A methionine, set just after a proline and a histidine in a surface loop, was the landmark of this site on the Rieske (2Fe-2S) domain-containing protein of Rhodopirellula sallentina. The binder was a nanobody, numbered here sequentially along its chain rather than by an antibody scheme. Every structure and every verdict on binding below came from prediction, and none was measured.

Target sequence: MKDSIMSEYENVGKVSDFEENVGRAFSLGDRMVAVFRKGDDWYAIDDMCPHMGASLAEGHVEGTSVMCPWHAWRFCITDGTWEDNPRTKVDCFDVKVENDEVWVRPTPKSEPSDETA

Starting nanobody: QVQLQESGGGLVQPGGSLRLSCAASGRTSGLLYAGWFRQAPGKGREFVASIEWIGDGTDYTDSVKGRFTISRDNAKNTMYLQMNNLKPEDTATYYCARVFLYEYGDGYVFRPHWGQGTQVTVSS

A model of the two together, with the target as the first chain:
Amino acid sequence: MKDSIMSEYENVGKVSDFEENVGRAFSLGDRMVAVFRKGDDWYAIDDMCPHMGASLAEGHVEGTSVMCPWHAWRFCITDGTWEDNPRTKVDCFDVKVENDEVWVRPTPKSEPSDETA
Amino acid sequence: QVQLQESGGGLVQPGGSLRLSCAASGRTSGLLYAGWFRQAPGKGREFVASIEWIGDGTDYTDSVKGRFTISRDNAKNTMYLQMNNLKPEDTATYYCARVFLYEYGDGYVFRPHWGQGTQVTVSS
């Protein structure tokens, strides 16, 4: 239910802490999460660029695309897709704004089909 | 599942050396990269070094180049960070990470896994 899902959200600050098109990274649960503000819309993706570990929050944002600062790999901040190969993506996370505070649920939106112990 | 266990942290004087280890168990398929990150109190987690699990590519943050060396032993499923000429600014909790490629629908998702961290303190 909504209330049990809401209890999994972590506070990442106030709306005023975020600049348009400037990412901020947070250590949430067992994830590093990059949070982006675009007007009234909010997006969160895994912060670790899969190309050798750069922070995507430090990347350049143009439109809905963030460019990894090291090797210019581009990812869509709305759905996590790798623009050079859209069948491949990084994890995305739910974001909500409540009472001028920004909350992130650090459980990825998608579950891999081949995850094993 | 992936479990990562760091070891080798401790208290050391400036100029000293430490060797960190990160042993892994569980999933081995899809492993692309491994790396070390660090976080000082009140700061964000920052990249230190990374290594390709197949191939020989490595990268380092500028402040550790020439002092730190990342390496791996694939047979032992273990990654290492040799830290020489340590400075007080290197004081942090050090985390290892591994990035895997998982199947997702008819495509893939990149997913990092993190260790619990090991403390390195450089202090006179």
């Amino acid at each position: 239910m909504k209330d049990s899902i809401m209890s999994e959200y972590e506070n990442v600050g106030k709306v005023s802490d975020f600049e348009e098109n400037v990412g901020r990274a947070f250590s949430l649960g067992d994830r590093m999460v990059a949070v982006f503000r675009k007007g009234d819309d909010w997006y969160a993706i895994d912060d670790m660029c899969p190309h050798m570990g750069a922070s995507l929050a430090e990347g350049h944002v143009e439109g809905t695309s963030v460019m990894c600062p090291w090797h210019a790999w581009r990812f869509c901040i709305t759905d996590g897709t790798w623009e050079d190969n859209p069948r491949t993506k990084v994890d995305c996370f739910d974001v909500k704004v409540e009472n001028d505070e920004v909350w992130v649920r650090p459980t990825p939106k998608s579950e891999p089909s081949d995850e094993t112990a | 599942q992936v479990q990562l266990q760091e070891s080798g942290g401790g208290l050391v004087q400036p100029g000293g050396s430490l060797r960190l280890s990160c042993a892994a168990s569980g999933r081995t398929s899809g492993l692309l990269y491994a790396g070390w990150f660090r976080q000082a109190p009140g700061k964000g987690r920052e990249f230190v070094a990374s290594i390709e699990w197949i191939g020989d590519g490595t990268d380092y943050t500028d402040s550790v180049k020439g002092r730190f060396t990342i390496s791996r032993d694939n047979a032992k499923n273990t990654m290492y960070l040799q830290m020489n000429n340590l400075k007080p600014e290197d004081t942090a909790t050090y985390y290892c990470a591994r990035v895997f490629l998982y199947e997702y629908g008819d495509g893939y998702v990149f997913r990092p896994h993190w260790g619990q961290g090991t403390q390195v303190t450089v202090s006179s």

At the outset, the nanobody's Y33 (CDR1), S50 and D59 (CDR2) gathered around that methionine, M52. CDR3 ran along target residues R87 to D91 and reached the target's C-terminal tail, while framework side chains met target M32, M48 and W70. Each step mutated the working design, the best nanobody so far, and was compared with it.

Once G57D/Y108D/F110Y was made, the predicted interaction with the target was essentially preserved. In CDR3, position 108 stopped packing on target T88, and position 110 lost target W82 and V90. Both kept their main-chain hydrogen bonds to the target, which may explain the tolerance. D57 in CDR2 found no lasting partner, and the mutations were not kept.

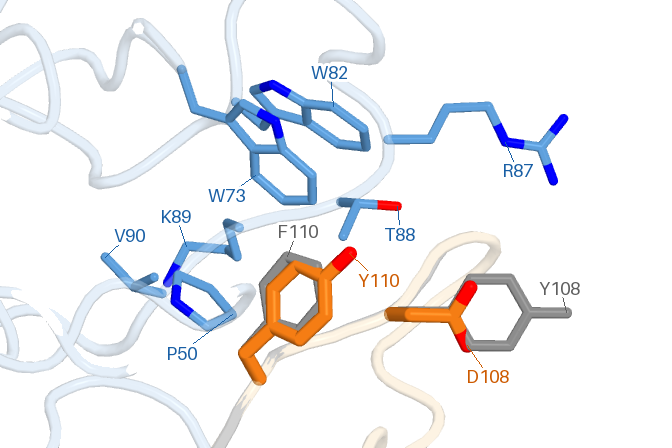
F110Y and Y108D near target P50, W82 and R87 to V90, with old side chains gray, new ones orange and target residues blue. Throughout, dashed lines are the polar contacts of just the one model drawn; the description keeps to bonds found in a majority of the models.

There was reason to expect that E103I/P112L weakened binding. Isoleucine removed an acid from beside target D114, seemingly a relief, but the hydrogen bond to that residue went too. At the end of CDR3, L112 kept target M48 and lost D46, while framework R45 and W114 came off target M32. The working design stayed as it was.

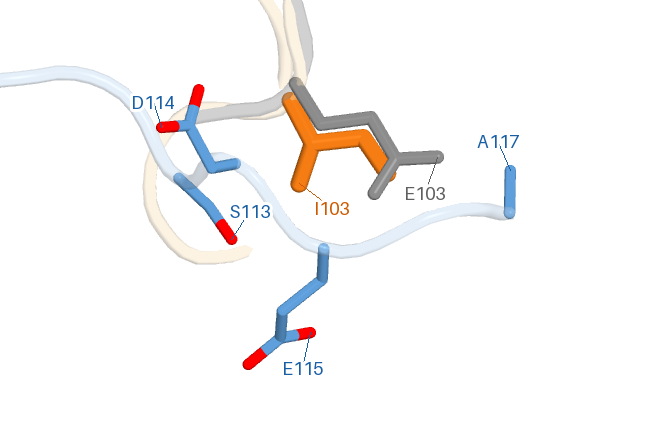
E103I beside target S113, D114 and A117.

Our model suggested that Y104W/D106V/V109G, all in CDR3, hindered recognition of the target. The nanobody's V109 had rested on target K89, V90, D91 and P112, and glycine, having no side chain, gave up nearly all of this. W104 lost target S110, and V106 lost the main-chain bond to target R87. The loop's grip had apparently loosened in several places.

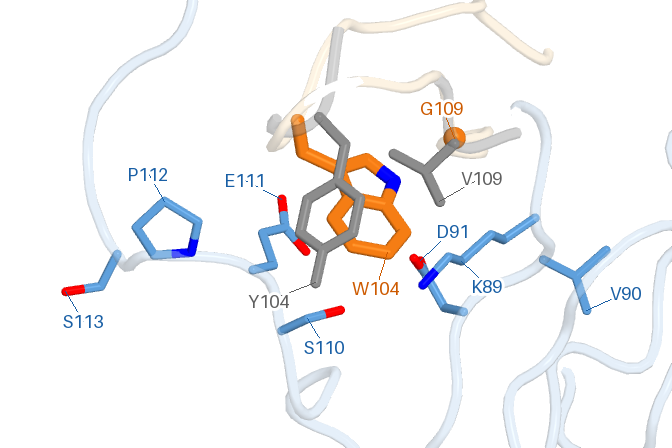
Y104W and V109G near target K89 to D91 and S110 to S113.

With S50K/Y104K/P112Y in place, the modelled interaction was undermined. The small hydroxyl of the nanobody's S50 had bonded to the backbone of target M52, and lysine kept only the packing. K104 and Y112 gained hydrogen bonds to target S110 and M48 respectively, but these evidently did not offset the losses, which included the packing of position 104 on target K89.

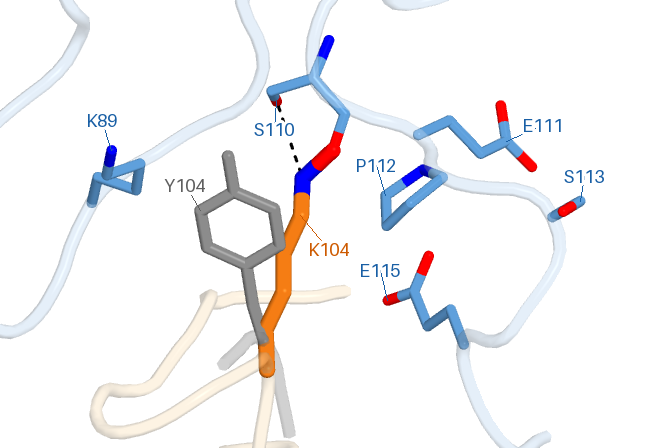
Y104K near target K89, S110 and E111.

Y33L/E103L/F110N was expected to make binding neither stronger nor weaker, and was not adopted. L33 held target M52 but not P50, and L103 kept main-chain bonds to the tail. N110 surrendered most of the phenylalanine's hydrophobic contacts, yet retained the main-chain pairing with target K89 and added a bond to that backbone, perhaps in compensation.

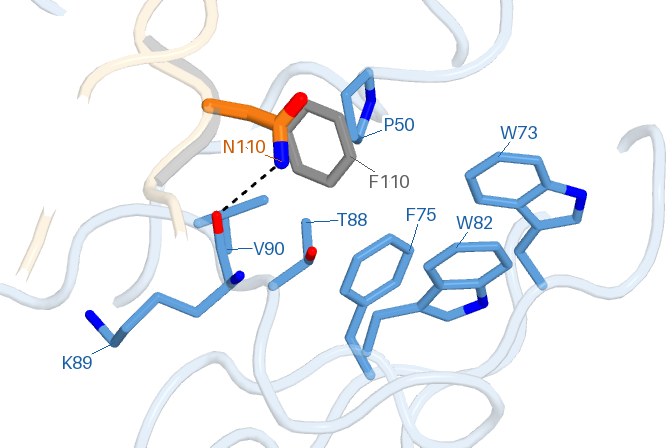
F110N among target P50, W82, T88, K89 and V90.

The model suggested that R27H/Y108F/F110I had little effect on recognition, so the working design stood. Histidine in CDR1 lost the salt bridge to target D114, which thus seemed dispensable. F108 and I110 shed some packing but remained hydrogen-bonded to the backbone of target R87 and K89, again implying that this stretch bound largely through its main chain.

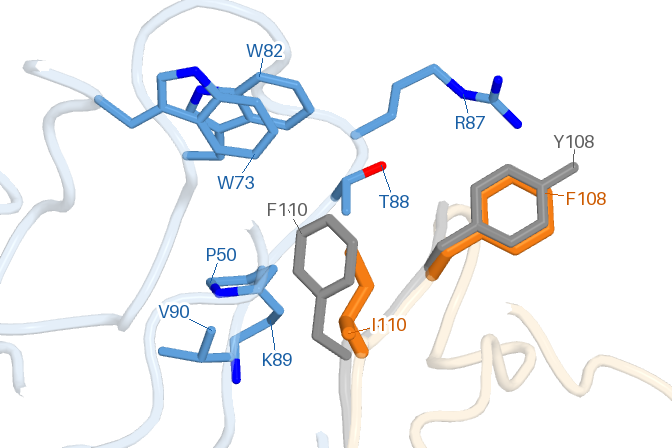
F110I and Y108F near target P50, W82 and R87 to V90.

Once Y33F/V99R was made, the predicted interaction was strengthened, and this became the working design. At the base of CDR3, valine had only packed on target M48. Arginine reached further, forming a salt bridge with target D46 and a hydrogen bond to the M48 backbone while lying against M48 and P50. F33, lacking the hydroxyl, spread from target P50 and M52 onto M48, H51 and G53. Both changes looked well matched to this loop, and their shares of the gain could not be separated.

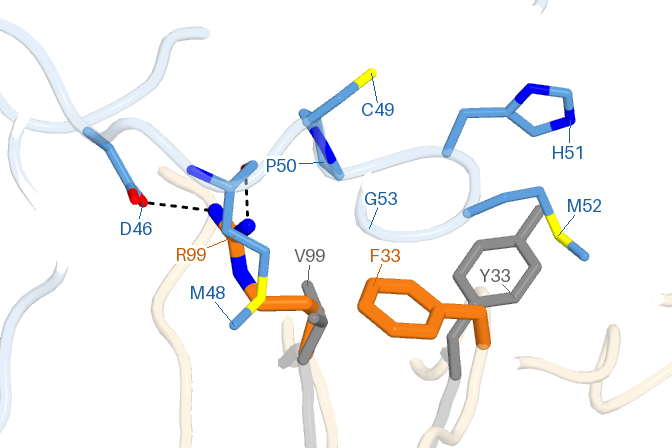
Y33F and V99R against target D46 and M48 to G53.

There was reason to expect that Y108L/V109P/P112A made binding much weaker. The model could no longer place the nanobody with confidence, so there were no new contacts to read. Proline restricts the backbone and lacks an amide hydrogen, and at 109 it may have distorted the stretch of CDR3 that had paired with target R87 and K89.

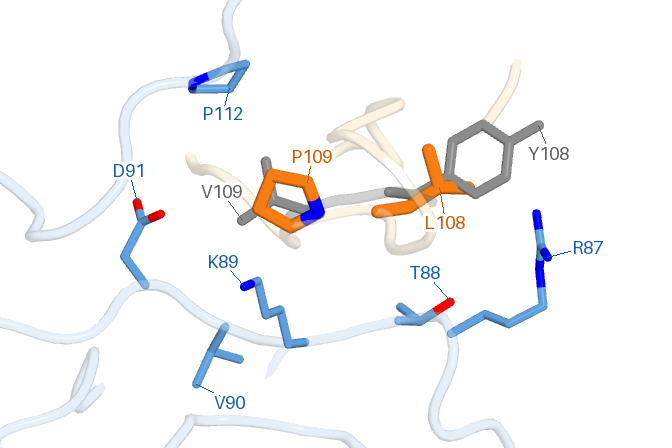
V109P and Y108L near target R87 to D91.

Our model suggested that S29F/L32I/A34T enhanced recognition, and all three CDR1 mutations were carried forward. The contacts offered little explanation. Positions 29 and 34 had no stable contact before or after, and I32 only grazed the target where leucine had packed on its P50 and W73. An indirect effect on loop shape was possible, since the nanobody's F47 and Y108 gained packing on target G53 and T88.

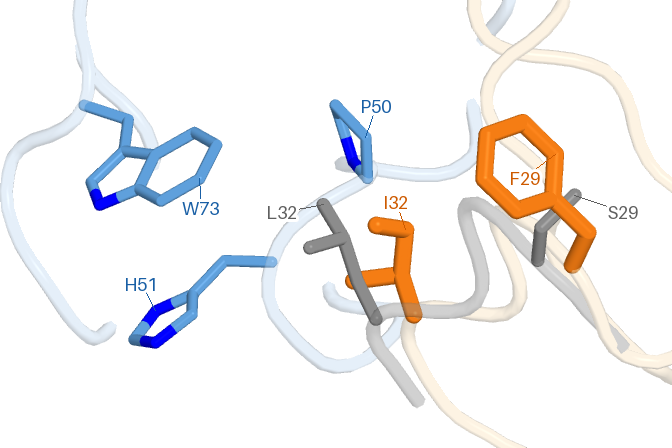
L32I and S29F, with target P50, H51 and W73.

After S50D/R99K, the computed interaction was severely undermined and the nanobody shifted on the target. Lysine kept the positive charge but reproduced neither the salt bridge to target D46 nor the bond to the M48 backbone, which suggested a need for arginine's longer, forked head. D50 lost target M52, and the nanobody's F33 slid off target M48, P50 and H51. Either mutation could have caused the shift.

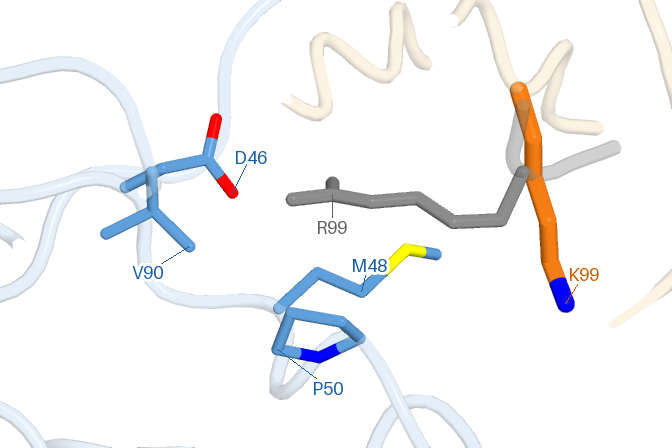
R99K near target D46, M48 and P50.

Y104W/G107K/Y108L was expected to weaken binding. L108 retained the tyrosine's contacts, and K107 merely brushed the target around R87. W104 still packed on target K89 and E111 but lost the hydrogen bond that tyrosine now made to the E111 backbone. That was one plausible cost, and the loss of a flexible glycine in CDR3 was another.

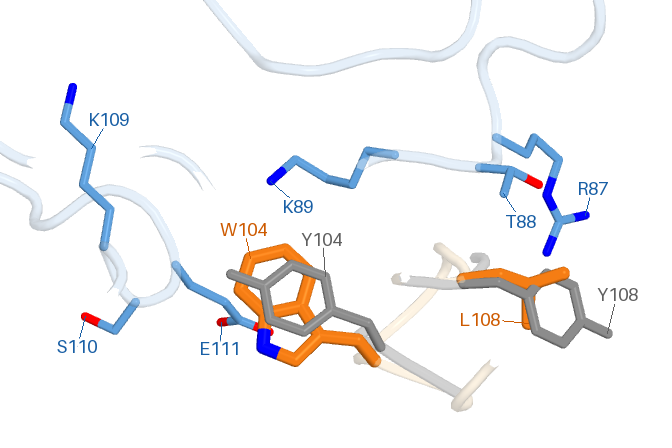
Y104W and Y108L near target R87 to K89 and K109 to E111.

The model suggested that F33Y/R99L/P112V greatly hindered recognition. Leucine could supply neither of arginine's polar links to target D46 and M48, and packed only on P50. The restored tyrosine bonded to the backbone of target P50 and G53, and V112 stayed on target M48, leaving the missing arginine as the likeliest cause.

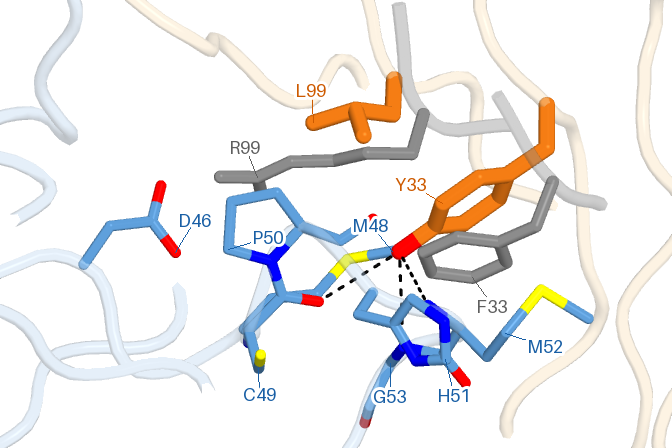
F33Y and R99L against target D46 and M48 to G53.

Once L31I/Y102V/P112V was made, the predicted interaction was strengthened, and the trio entered the working design. Positions 31 and 102 had no persistent target contact in either form. V112 kept target M48 and released R31, and the nanobody's R111 no longer sat near that like charge. Reduced repulsion may have helped, though no single mutation could be credited. Valine at 112 was evidently not enough on its own to cause the preceding decline.

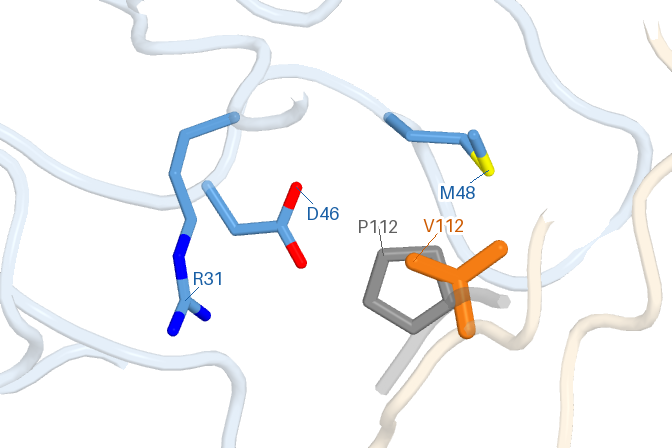
P112V near target R31, D46 and M48.

There was reason to expect that S50G/Y104F/V109F made binding weaker. Two hydroxyls disappeared, and so did the hydrogen bonds from position 50 to the backbone of target M52 and from position 104 to that of E111. The bulkier F109 traded target V90 for D91 and S110. Elsewhere, the nanobody's D59 lost its bond to target H71.

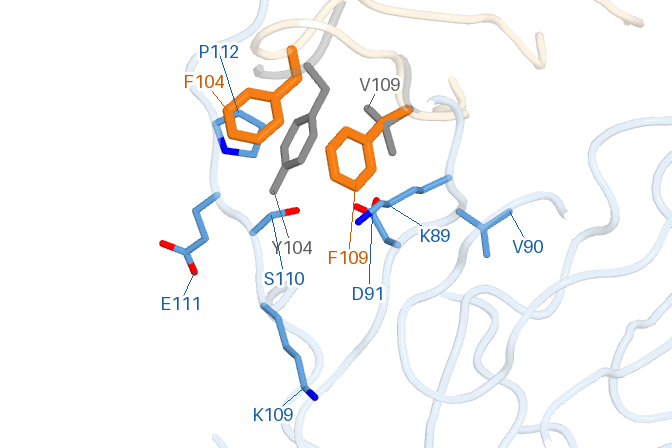
V109F and Y104F near target K89 to D91 and K109 to P112.

Our model suggested that I51L/Y104V/V112F strongly hindered recognition. V104 seemed too short to hold target K89 and E111 as tyrosine had, while position 51 in CDR2 remained marginal. F112 added contacts with target D46 and P50, but these were also partners of the nanobody's R99, so the ring may have crowded that region.

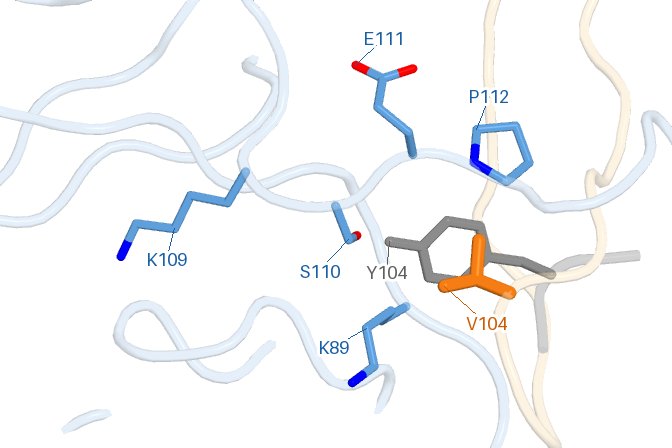
Y104V near target K89, S110 and E111.

With F33V/E52F/D59R, the modelled interaction was badly undermined. Valine scarcely reached the target loop that the phenylalanine ring had covered from M48 to G53. R59 kept target W70 but lost the aspartate's packing on M52 and its bond to H71. The nanobody's new F52 added contact with target H51, apparently too little to compensate.

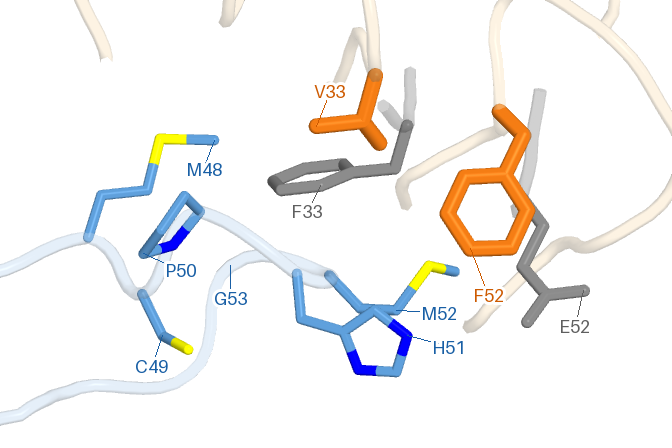
F33V and E52F beside target M48 to G53.

F33S/V109H/R111H was expected to make binding far weaker. Serine offered a hydrogen bond to the backbone of target H51 in place of all the ring's packing, and the nanobody's R99 lost its links to target D46 and the M48 backbone, hinting that the ring had helped position it. H109 bonded to target D91, but H111 gave up the salt bridge to that same acid.

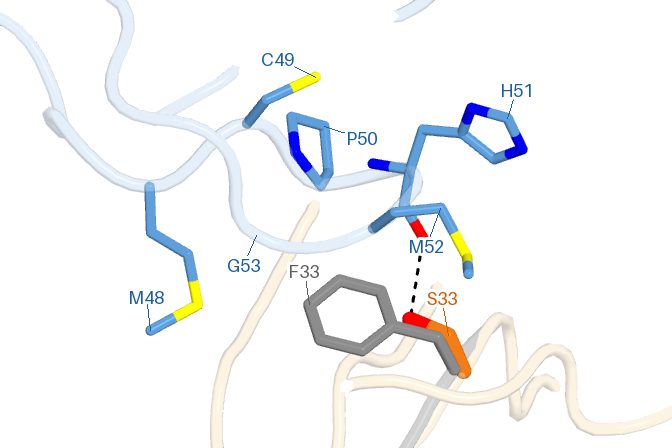
F33S beside target P50, H51 and M52.

The model suggested that S50F/T58M/R99Y sharply hindered recognition. Y99 packed on target P50 without replacing arginine's salt bridge or backbone bond. F50 touched target M52 but could not hydrogen-bond to it, and may have displaced the nanobody's F33, which lost that methionine. M58 made no lasting contact.

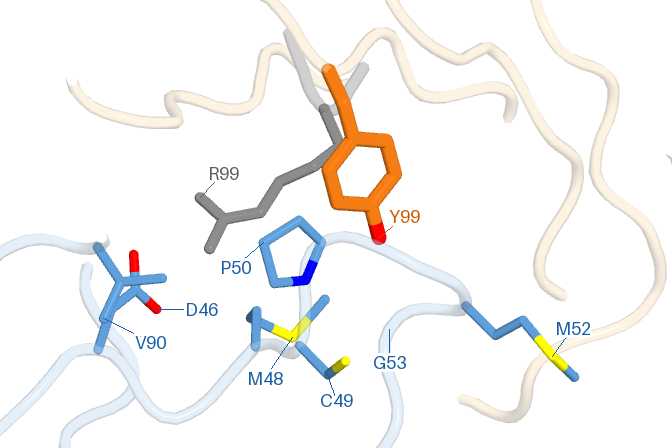
R99Y near target D46, M48 and P50.

The best design overall therefore carried S29F/L31I/L32I/Y33F/A34T/V99R/Y102V/P112V. It was predicted to bind far better than the starting nanobody, with a confidently modelled interface.

Final nanobody: QVQLQESGGGLVQPGGSLRLSCAASGRTFGIIFTGWFRQAPGKGREFVASIEWIGDGTDYTDSVKGRFTISRDNAKNTMYLQMNNLKPEDTATYYCARRFLVEYGDGYVFRVHWGQGTQVTVSS

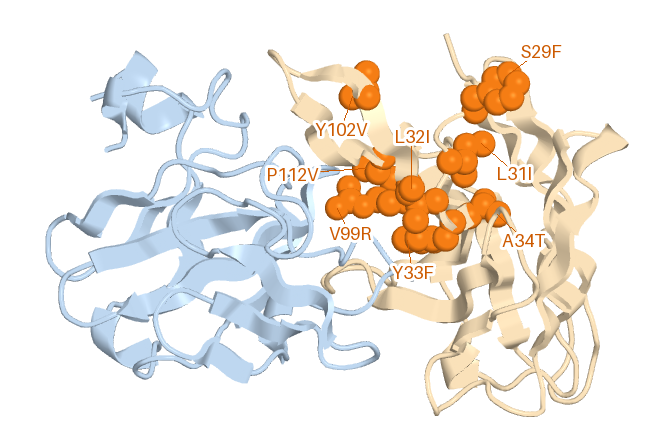
The whole final complex, with the target pale blue, the binder pale orange and side chains that differ from the start as orange spheres.

For this target, the predictions favored a close fit to D46 and the loop from M48 to G53. On the binder, that meant arginine at 99 for the acid and the neighboring backbone, phenylalanine at 33 to cover the loop, and serine at 50 to bond to the backbone of target M52. Binder D59 and the framework aromatics F37, F47 and W114 completed that face. Along CDR3, the predictions favored main-chain pairing with target R87 and K89, tyrosine at 104, compact valines at 109 and 112, and arginine at 111 opposite target D91. Side chains at binder positions 108 and 110 appeared more negotiable.

The changes to avoid, each seen only alongside other mutations, were replacing the binder's R99 (even with lysine), S50, Y104 or V109, putting a small residue at 33, and adding bulk at 112. New hydrogen bonds or extra packing seldom made up, in the predictions, for disturbing these positions.